**A nanobody on a DUF427 domain: questions and answers on binder design**

The surface this binder covers runs along one side of a DUF427 domain-containing protein from Algihabitans albus. It combines an N-terminal loop, neighbouring strands and a segment near the C-terminus, so greasy patches sit beside charged and polar ones. The binder is a nanobody, a single antibody domain.

Target sequence: MAETKQKPRIDVVDLSETLEVLFNGEIITRSSRAKVLFEGSLPARYYVPASDVRLELLRPTATKTHCPWKGEANYFSIEVGGKVAEDAVWSYRNPIPEMTKIAGLLSFYPERVDKLHLV
Starting binder sequence: QVQLQESGGGLVQPGGSLRLSCAASGSISSILGTGWYRQPPGKQREWVATIFSSGRTGYADSVKGRFAISRDNAKNTVYLQMNDLKPEDTAVYYCNAFDVYSQSWGQGTQVTVSS

Here is the predicted structure of the unmutated complex.
């Protein structure tokens, strides 16, 4: 039995590589200030400062999710040339205190964009 | 698909050392990182260390300064050198390789640190 009595450990590491996200022919972000988040055995997630993202291509949505160990996530769709990546981006604007290092950063579902890679 | 095979686990006394190996085969060209996780008894699997495709490394705070991850590209093998081992390091250690869409796991190798 692999039952645990503790919340999963979350580790955040700064990257020196540049994160690039592409959608419908446009670079949505190209950031040299990305962080990678490891949470238990979940897929690694990449977070970038909002100032490194082409925010004019993002549309806030009504979608919200709650993580007891990170807080409430707000979501955005990406729209480029009439093509929409629904709820492809999330952010913890006001995370729980332990997670202030990702506050306001943006992260992307790699399966909802055309490419997410380190350059 | 990437297939991963761990080796190097065993029983060691506190303060001792072990070196874990993870040999990768299959489709490895899209891997963003290869690394190690561990599952201590009665706990959830937790991240230990990663070596990224760029060669940059990252470590969980609990192992910094004691563990070192490295890669031999010619052998498609990633190593975890574990020094100054403590009873708290007792766990099944899993190799992990990930890309943007998915991750692959090895079957695990037991590390037991006990007097």
């Amino acid at each position: 039995m692999a039952e645990t009595k503790q919340k999963p450990r979350i580790d955040v590491v700064d990257l020196s590589e540049t994160l690039e996200v592409l959608f419908n022919g446009e670079i949505i972000t190209r950031s040299s200030r990305a962080k990678v988040l490891f949470e238990g055995s979940l897929p690694a997630r990449y977070y970038v400062p909002a100032s490194d993202v082409r925010l004019e291509l993002l549309r806030p949505t009504a979608t919200k999710t709650h993580c007891p160990w990170k807080g409430e996530a707000n979501y955005f769709s990406i729209e480029v040339g009439g093509k929409v990546a629904e709820d492809a981006v999330w952010s913890y604007r006001n995370p729980i205190p332990e997670m202030t290092k990702i506050a306001g950063l943006l992260s992307f579902y790699p399966e909802r964009v055309d490419k997410l890679h380190l350059v | 698909q990437v297939q991963l095979q761990e080796s190097g686990g065993g029983l060691v006394q506190p303060g001792g050392s072990l070196r874990l190996s993870c040999a990768a085969s299959g489709s490895i060209s899209s891997i963003l990182g290869t690394g190690w996780y561990r599952q201590p008894p009665g706990k959830q699997r937790e991240w230990v260390a990663t070596i990224f495709s760029s060669g940059r490394t990252g470590y969980a705070d609990s192992v910094k300064g004691r563990f070192a991850i490295s890669r031999d590209n010619a052998k498609n093998t990633v190593y975890l050198q574990m020094n100054d081992l403590k009873p708290e390091d007792t766990a099944v250690y899993y190799c992990n390789a990930f890309d943007v869409y998915s991750q692959s796991w090895g079957q695990g190798t037991q590390v037991t640190v006990s007097s």

Residues are numbered sequentially along each chain, not by an antibody scheme. In the starting model, the binder's framework holds the target's N-terminal loop: Glu46 forms a salt bridge with the target's Arg9, and Trp47 rests against Asp11, Val13 and Phe38. The binder's CDR2 faces the target's Asp14, Leu15 and Glu17, while its CDR3 reaches Phe38, Pro110 and Leu116.

No measured affinities lie behind what follows: structures and outcomes alike are computed. Each variant is compared with the incumbent, the best design so far, and replaces it only if it is predicted to bind better.

1. Q: In the binder's CDR2, Thr50 only grazes the target's Phe38, while Arg56 hydrogen-bonds to the backbone of Asp14. Would the Thr50Asn and Arg56Gly variant be expected to hurt the binder's grip on the target?
A: Yes, it is predicted to weaken binding by a wide margin, and the incumbent stays. The modelled pose is too uncertain to show new contacts. Glycine has no side chain with which to keep the arginine's hydrogen bond, which may contribute, but the two substitutions are not separated here.

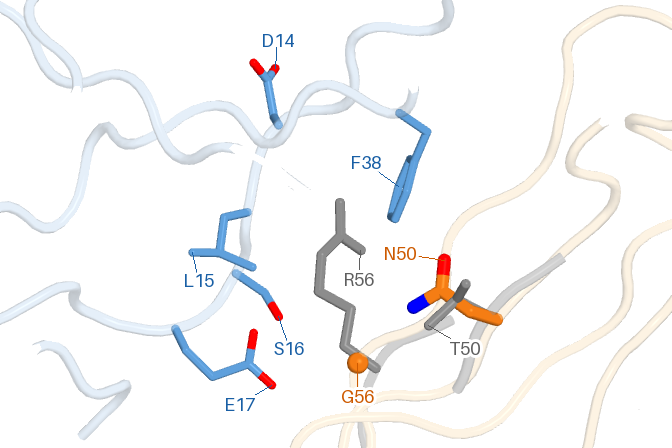
Close-up of Thr50Asn and Arg56Gly, with the old side chains in gray, the new ones in orange and the target's Asp14, Leu15, Ser16, Glu17 and Phe38 in blue. Dashes in these pictures mark polar contacts in a single prediction; a bond that most other predictions lack is treated as absent in the text.

2. Q: Leu32, in the binder's CDR1, makes only slight contact with the target's Tyr46. I'm deciding whether to order the Leu32Phe variant. Is it predicted to bind better or worse than the incumbent?
A: Better; predicted binding improves, and Phe32 is carried forward. The new ring rests against the target's Leu15, Glu17 and Leu118, and the binder's Val100 now meets Tyr46. The likely reason is that a larger, aromatic side chain covers more of this largely nonpolar patch.

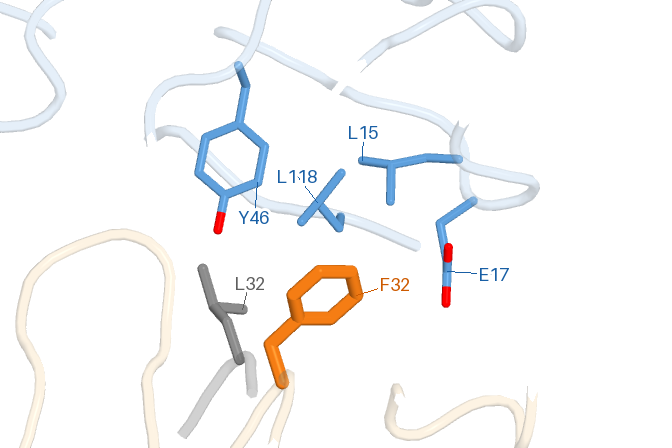
Close-up of Leu32Phe beside the target's Leu15, Glu17, Tyr46 and Leu118.

3. Q: Val100, in the binder's CDR3, touches the target's Tyr46, Leu116 and Leu118. For my report, what is the expected effect of Val100Ala on binding?
A: It is expected to have essentially no effect, so the incumbent keeps Val100. Ala100 touches Pro110 and Leu116 instead. The binder's Phe32 gains contact with Tyr46, Leu116 and His117 but leaves Glu17. Perhaps these gains offset what the smaller side chain gives up.

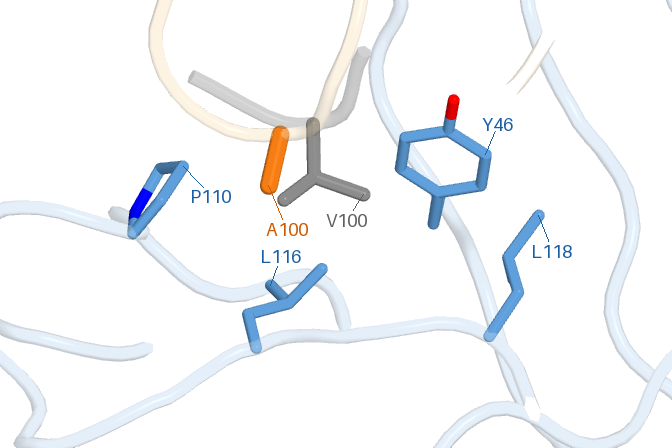
Close-up of Val100Ala beside the target's Tyr46, Pro110, Leu116 and Leu118.

4. Q: Ser53, in the binder's CDR2, has no steady target contact, while Phe98, in CDR3, lies against the target's Phe38 and Ala44. True or false: Ser53Lys with Phe98Val is predicted to strengthen binding.
A: False; predicted binding gets much weaker, and the incumbent stays. The pose is too uncertain to read contacts from. Valine is smaller than phenylalanine and not aromatic, so it may cover Phe38 less well, but the lysine could equally be responsible.

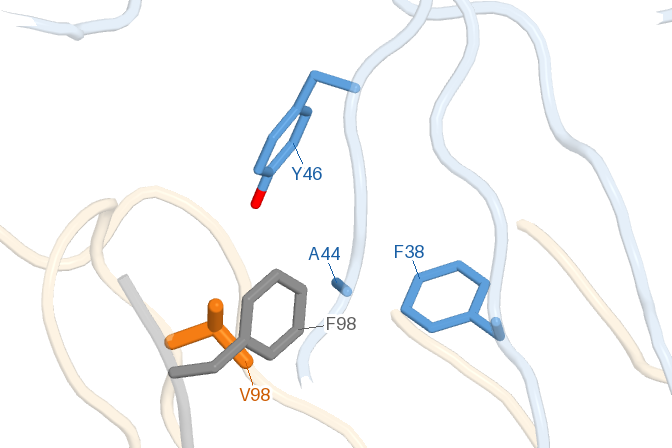
Close-up of Phe98Val beside the target's Phe38, Ala44 and Tyr46.

5. Q: Ser53 again starts without a steady target contact, and this time it changes alone. Would the Ser53Arg variant be expected to hurt the binder's grip on the target?
A: Yes, it is predicted to weaken binding, and the incumbent stays. Arg53 merely brushes the target's Leu118. A plausible reason is that a nonpolar leucine offers little to a long, charged side chain.

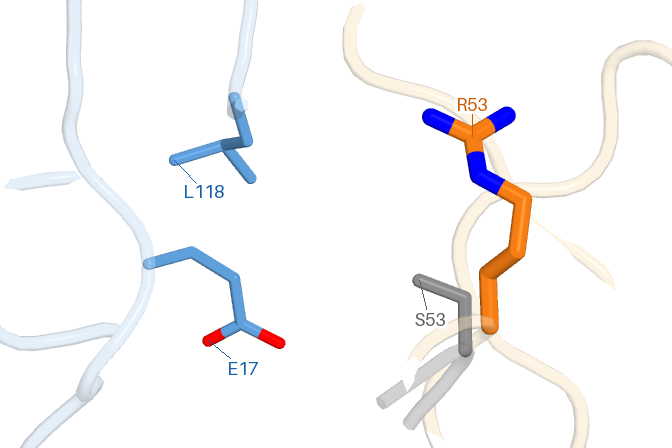
Close-up of Ser53Arg beside the target's Glu17 and Leu118.

6. Q: In the current model, the binder's Arg56 rests on the target's Ser16. Tyr101, in CDR3, covers Pro110 and hydrogen-bonds to the backbone of Leu116. I'm deciding whether to order the Arg56Asp and Tyr101Phe variant. Is it predicted to bind better or worse than the incumbent?
A: Worse; predicted binding drops sharply, and the incumbent stays. No dependable pose emerges. Aspartate would bring negative charge towards the target's Asp14 and Glu17, and phenylalanine lacks the tyrosine's hydroxyl. Either could matter, and this pair cannot say which.

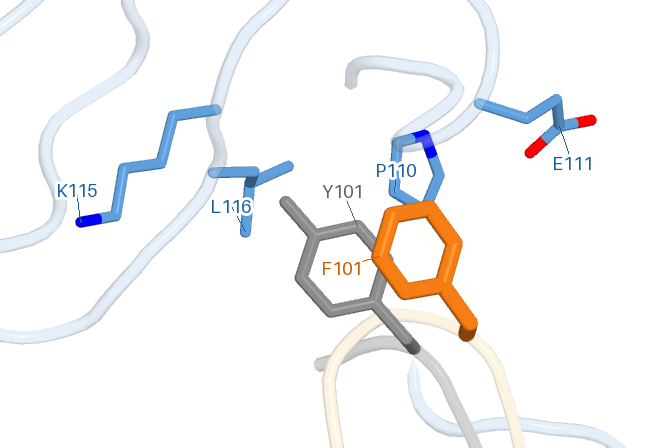
Close-up of Tyr101Phe beside the target's Pro110, Glu111, Lys115 and Leu116.

7. Q: Gly58, at the end of the binder's CDR2, has no steady contact with the target. For my report, what is the expected effect of Gly58Val on binding?
A: It is expected to enhance binding by a large margin, and Val58 joins Phe32 in the incumbent. The new side chain meets the target's Val13, and the binder's Val100 gains Pro110, though Ser54 loses its hydrogen bond to Glu17. The likely gain is a nonpolar contact where glycine offered no side chain.

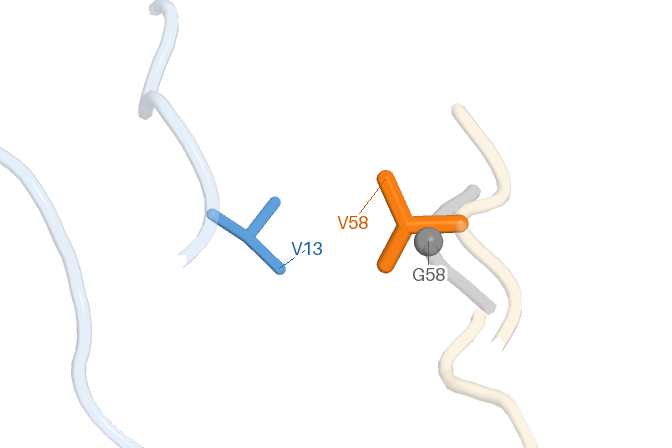
Close-up of Gly58Val beside the target's Val13.

8. Q: The binder's Phe32 covers the target's Leu15, Glu17, Tyr46 and Leu118, while Asp99, in CDR3, only skims Tyr46. True or false: Phe32Val with Asp99Tyr is predicted to strengthen binding.
A: False; predicted binding gets much weaker, and the incumbent stays. Val32 keeps only Leu118, and Tyr99 finds no steady contact. Elsewhere, the binder's Phe98 leaves Ala44 and Tyr101 loses its hydrogen bond to the backbone of Leu116. Valine's smaller size may explain the lost coverage at 32, but the effects of the two substitutions remain entangled.

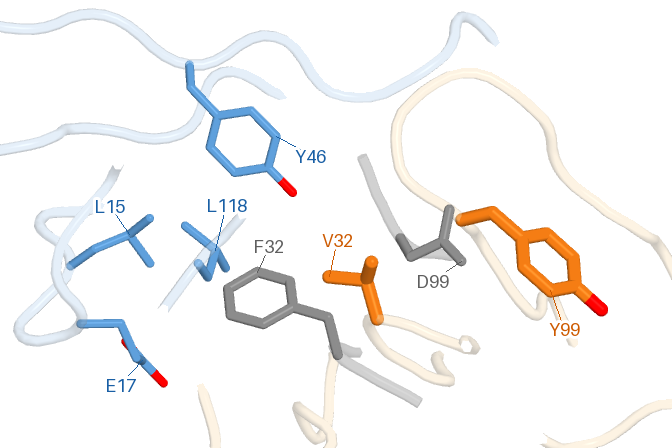
Close-up of Phe32Val and Asp99Tyr beside the target's Leu15, Glu17, Tyr46 and Leu118.

9. Q: Phe32 still covers Leu15, Glu17, Tyr46 and Leu118, and the binder's Tyr101 touches Pro110 and hydrogen-bonds to the backbone of Leu116. Would the Phe32Tyr and Tyr101Pro variant be expected to hurt the binder's grip on the target?
A: Yes, it is predicted to weaken binding greatly, and the incumbent stays. Tyr32 shifts to Leu116 and His117, and Pro101 to Glu111. CDR2 gains contacts with Glu17 and Leu118, but Phe98 leaves Phe38, and Val100 leaves Tyr46 and Leu116. Proline cannot supply the tyrosine side chain's hydrogen bond, a possible factor, though neither substitution is isolated.

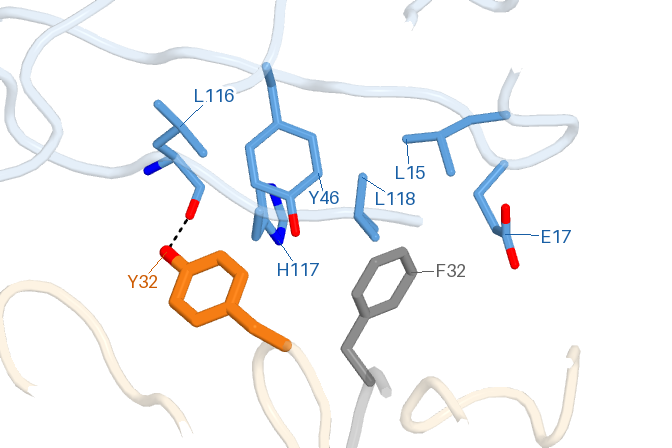
Close-up of Phe32Tyr beside the target's Leu15, Glu17, Tyr46, Leu116, His117 and Leu118.

10. Q: The binder's Arg56 hydrogen-bonds to the backbone of the target's Asp14. I'm deciding whether to order the Arg56Lys variant. Is it predicted to bind better or worse than the incumbent?
A: Worse; predicted binding drops sharply, and the incumbent stays. Lys56 only skims Ser16 and Glu17. Ser54 regains its hydrogen bond to Glu17, but Phe98 leaves Phe38 and Ala44. Keeping the positive charge is evidently not enough in the model; the lost hydrogen bond, without a steady replacement, may be part of the reason.

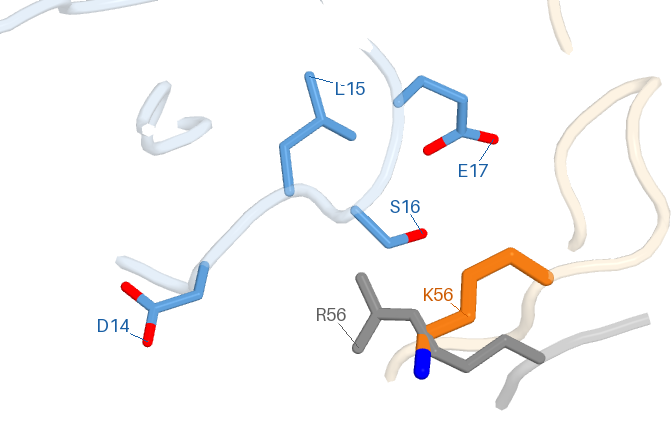
Close-up of Arg56Lys beside the target's Asp14, Leu15, Ser16 and Glu17.

11. Q: Arg56 again bonds to the backbone of Asp14, and the binder's Val100 touches Tyr46, Pro110, Leu116 and Leu118. For my report, what is the expected effect of Arg56Ser with Val100Ala on binding?
A: It is expected to enhance binding, and both substitutions join Phe32 and Val58 in the incumbent. Ser56 hydrogen-bonds to Glu17, and Ala100 keeps only Pro110. Phe32 gains Leu116 and His117, while Phe98 again leaves Phe38 and Ala44. Serine's small polar side chain may suit Glu17, but the pair shares the credit.

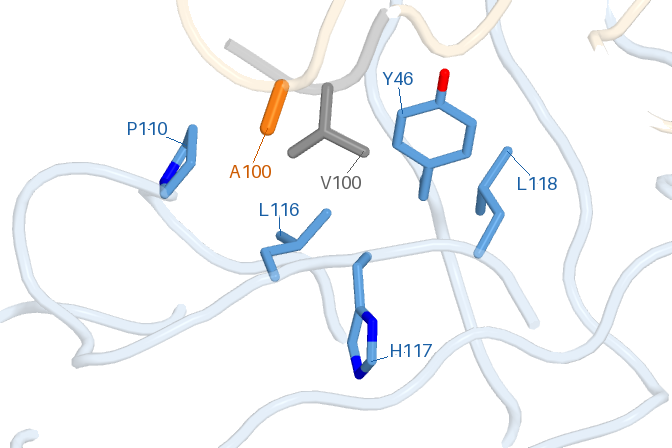
Close-up of Val100Ala beside the target's Tyr46, Pro110, Leu116, His117 and Leu118.

12. Q: Phe52, in the binder's CDR2, covers the target's Leu15, Glu17 and Leu118, while Tyr101 lies against Pro110 and Glu111. True or false: Phe52Ile with Tyr101Gly is predicted to strengthen binding.
A: False; predicted binding gets weaker, and the incumbent stays. Ile52 loses Leu15, and Gly101 only grazes Pro43 and Pro110, although Ser56 gains a hydrogen bond to Ser16. Both replacements are smaller and lack an aromatic ring, which probably reduces coverage, but their shares are unknown.

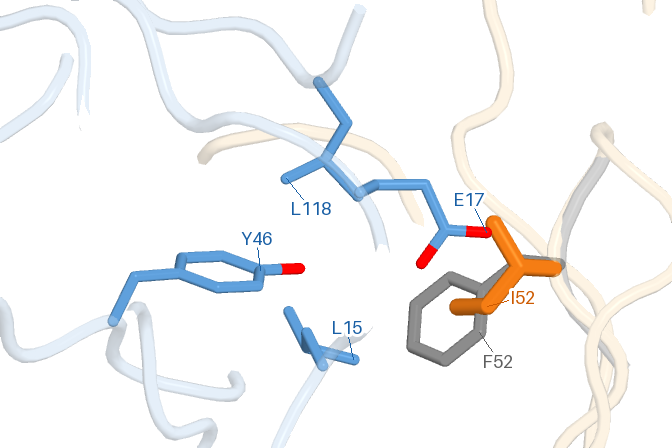
Close-up of Phe52Ile beside the target's Leu15, Glu17, Tyr46 and Leu118.

13. Q: The binder's Ala100 now touches only the target's Pro110. Would the Ala100Tyr variant be expected to hurt the binder's grip on the target?
A: Yes, it is predicted to weaken binding greatly, and the incumbent stays. Tyr100 touches both Pro110 and Leu116, and Val58 gains Phe38, while Phe32 loses Leu116. These contacts do not explain so large a drop; the bulk of tyrosine may simply fit poorly here.

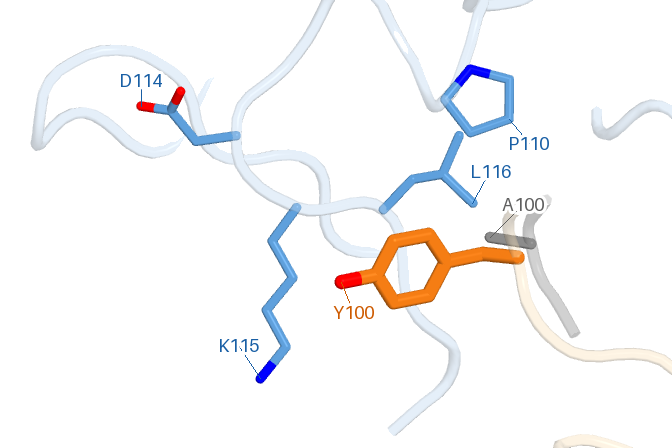
Close-up of Ala100Tyr beside the target's Pro110, Asp114, Lys115 and Leu116.

14. Q: Phe32 now touches the target's Tyr46, Leu116, His117 and Leu118. I'm deciding whether to order the Phe32Met variant. Is it predicted to bind better or worse than the incumbent?
A: Neither; predicted binding is about the same, and the incumbent keeps Phe32. Met32 retains Tyr46 and Leu118 but not Leu116 or His117. Methionine is also sizeable and nonpolar, which may be why it is tolerated.

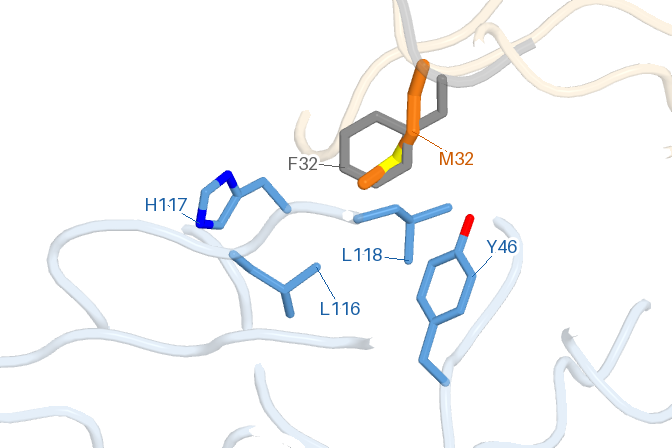
Close-up of Phe32Met beside the target's Tyr46, Leu116, His117 and Leu118.

15. Q: The binder's Phe52 covers Leu15, Glu17 and Leu118, and its Tyr101 lies against Pro110 and Glu111. For my report, what is the expected effect of Phe52Ser with Tyr101Asp on binding?
A: It is expected to diminish binding severely, and the incumbent stays. The pose is too uncertain to give contacts. Serine offers little nonpolar surface, and aspartate would place negative charge near Glu111; either or both may contribute.

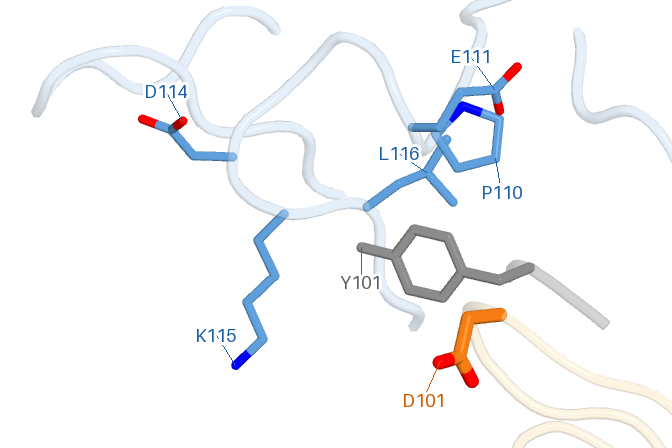
Close-up of Tyr101Asp, with the variant laid onto the earlier design's pose, beside the target's Pro110, Glu111, Asp114, Lys115 and Leu116.

16. Q: The binder's Thr50 still only grazes the target's Phe38. True or false: Thr50Ser is predicted to strengthen binding.
A: False; predicted binding is essentially unchanged, and the incumbent keeps Thr50. Ser50 makes the same slight contact, as might be expected of two small side chains that both carry a hydroxyl.

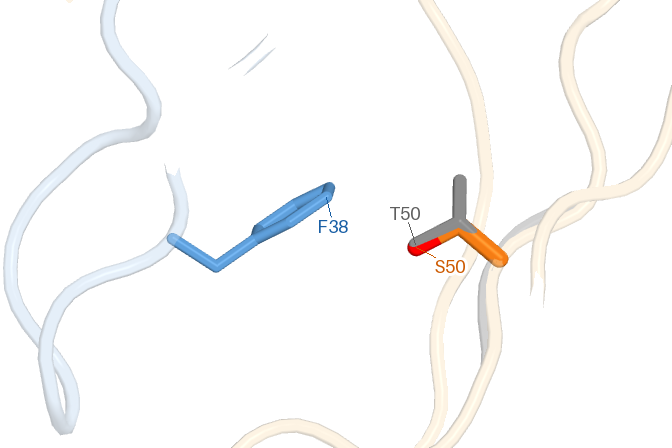
Close-up of Thr50Ser beside the target's Phe38.

The final incumbent carries Leu32Phe, Arg56Ser, Gly58Val and Val100Ala, and is predicted to bind far better than the starting design.

Final binder sequence: QVQLQESGGGLVQPGGSLRLSCAASGSISSIFGTGWYRQPPGKQREWVATIFSSGSTVYADSVKGRFAISRDNAKNTVYLQMNDLKPEDTAVYYCNAFDAYSQSWGQGTQVTVSS

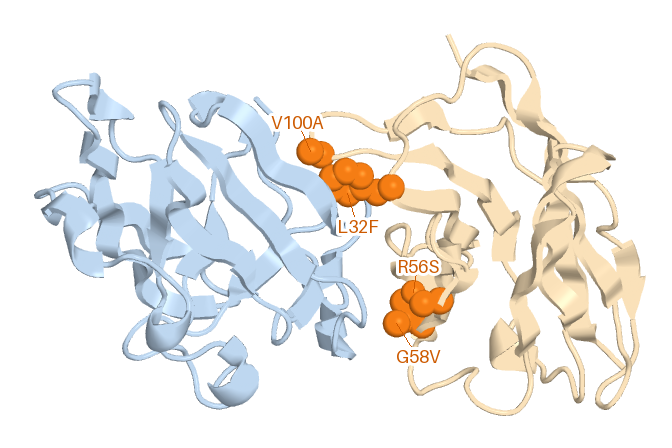
The whole final complex, with the target in pale blue, the binder in pale orange and the side chains that differ from the start as orange spheres.

Q: What does this target want from a binder?
A: The predictions favor a sizeable nonpolar side chain at binder position 32, facing Tyr46 and Leu118: phenylalanine does well and methionine matches it, while valine and tyrosine appear only in weaker pairs. At 58, valine against the target's Val13 brings the clearest gain from a single substitution. At 100, small is favored: alanine is tolerated, whereas tyrosine is costly. At 56, serine facing Glu17 appears in a better pair, lysine alone is poor, and glycine and aspartate occur only in poor pairs.

Phe52 and Tyr101 are best kept as aromatic residues covering Leu15, Leu118 and Pro110, though every test of them was paired. Position 53 is better without arginine, and position 50 accepts serine in place of threonine. The framework contacts, notably Glu46 with Arg9 and Trp47 with Val13 and Phe38, persist in the final model but were never varied, so their importance is inferred from contacts alone. Above all, the predictions warn against bulk at 100 and against trading Arg56 for lysine.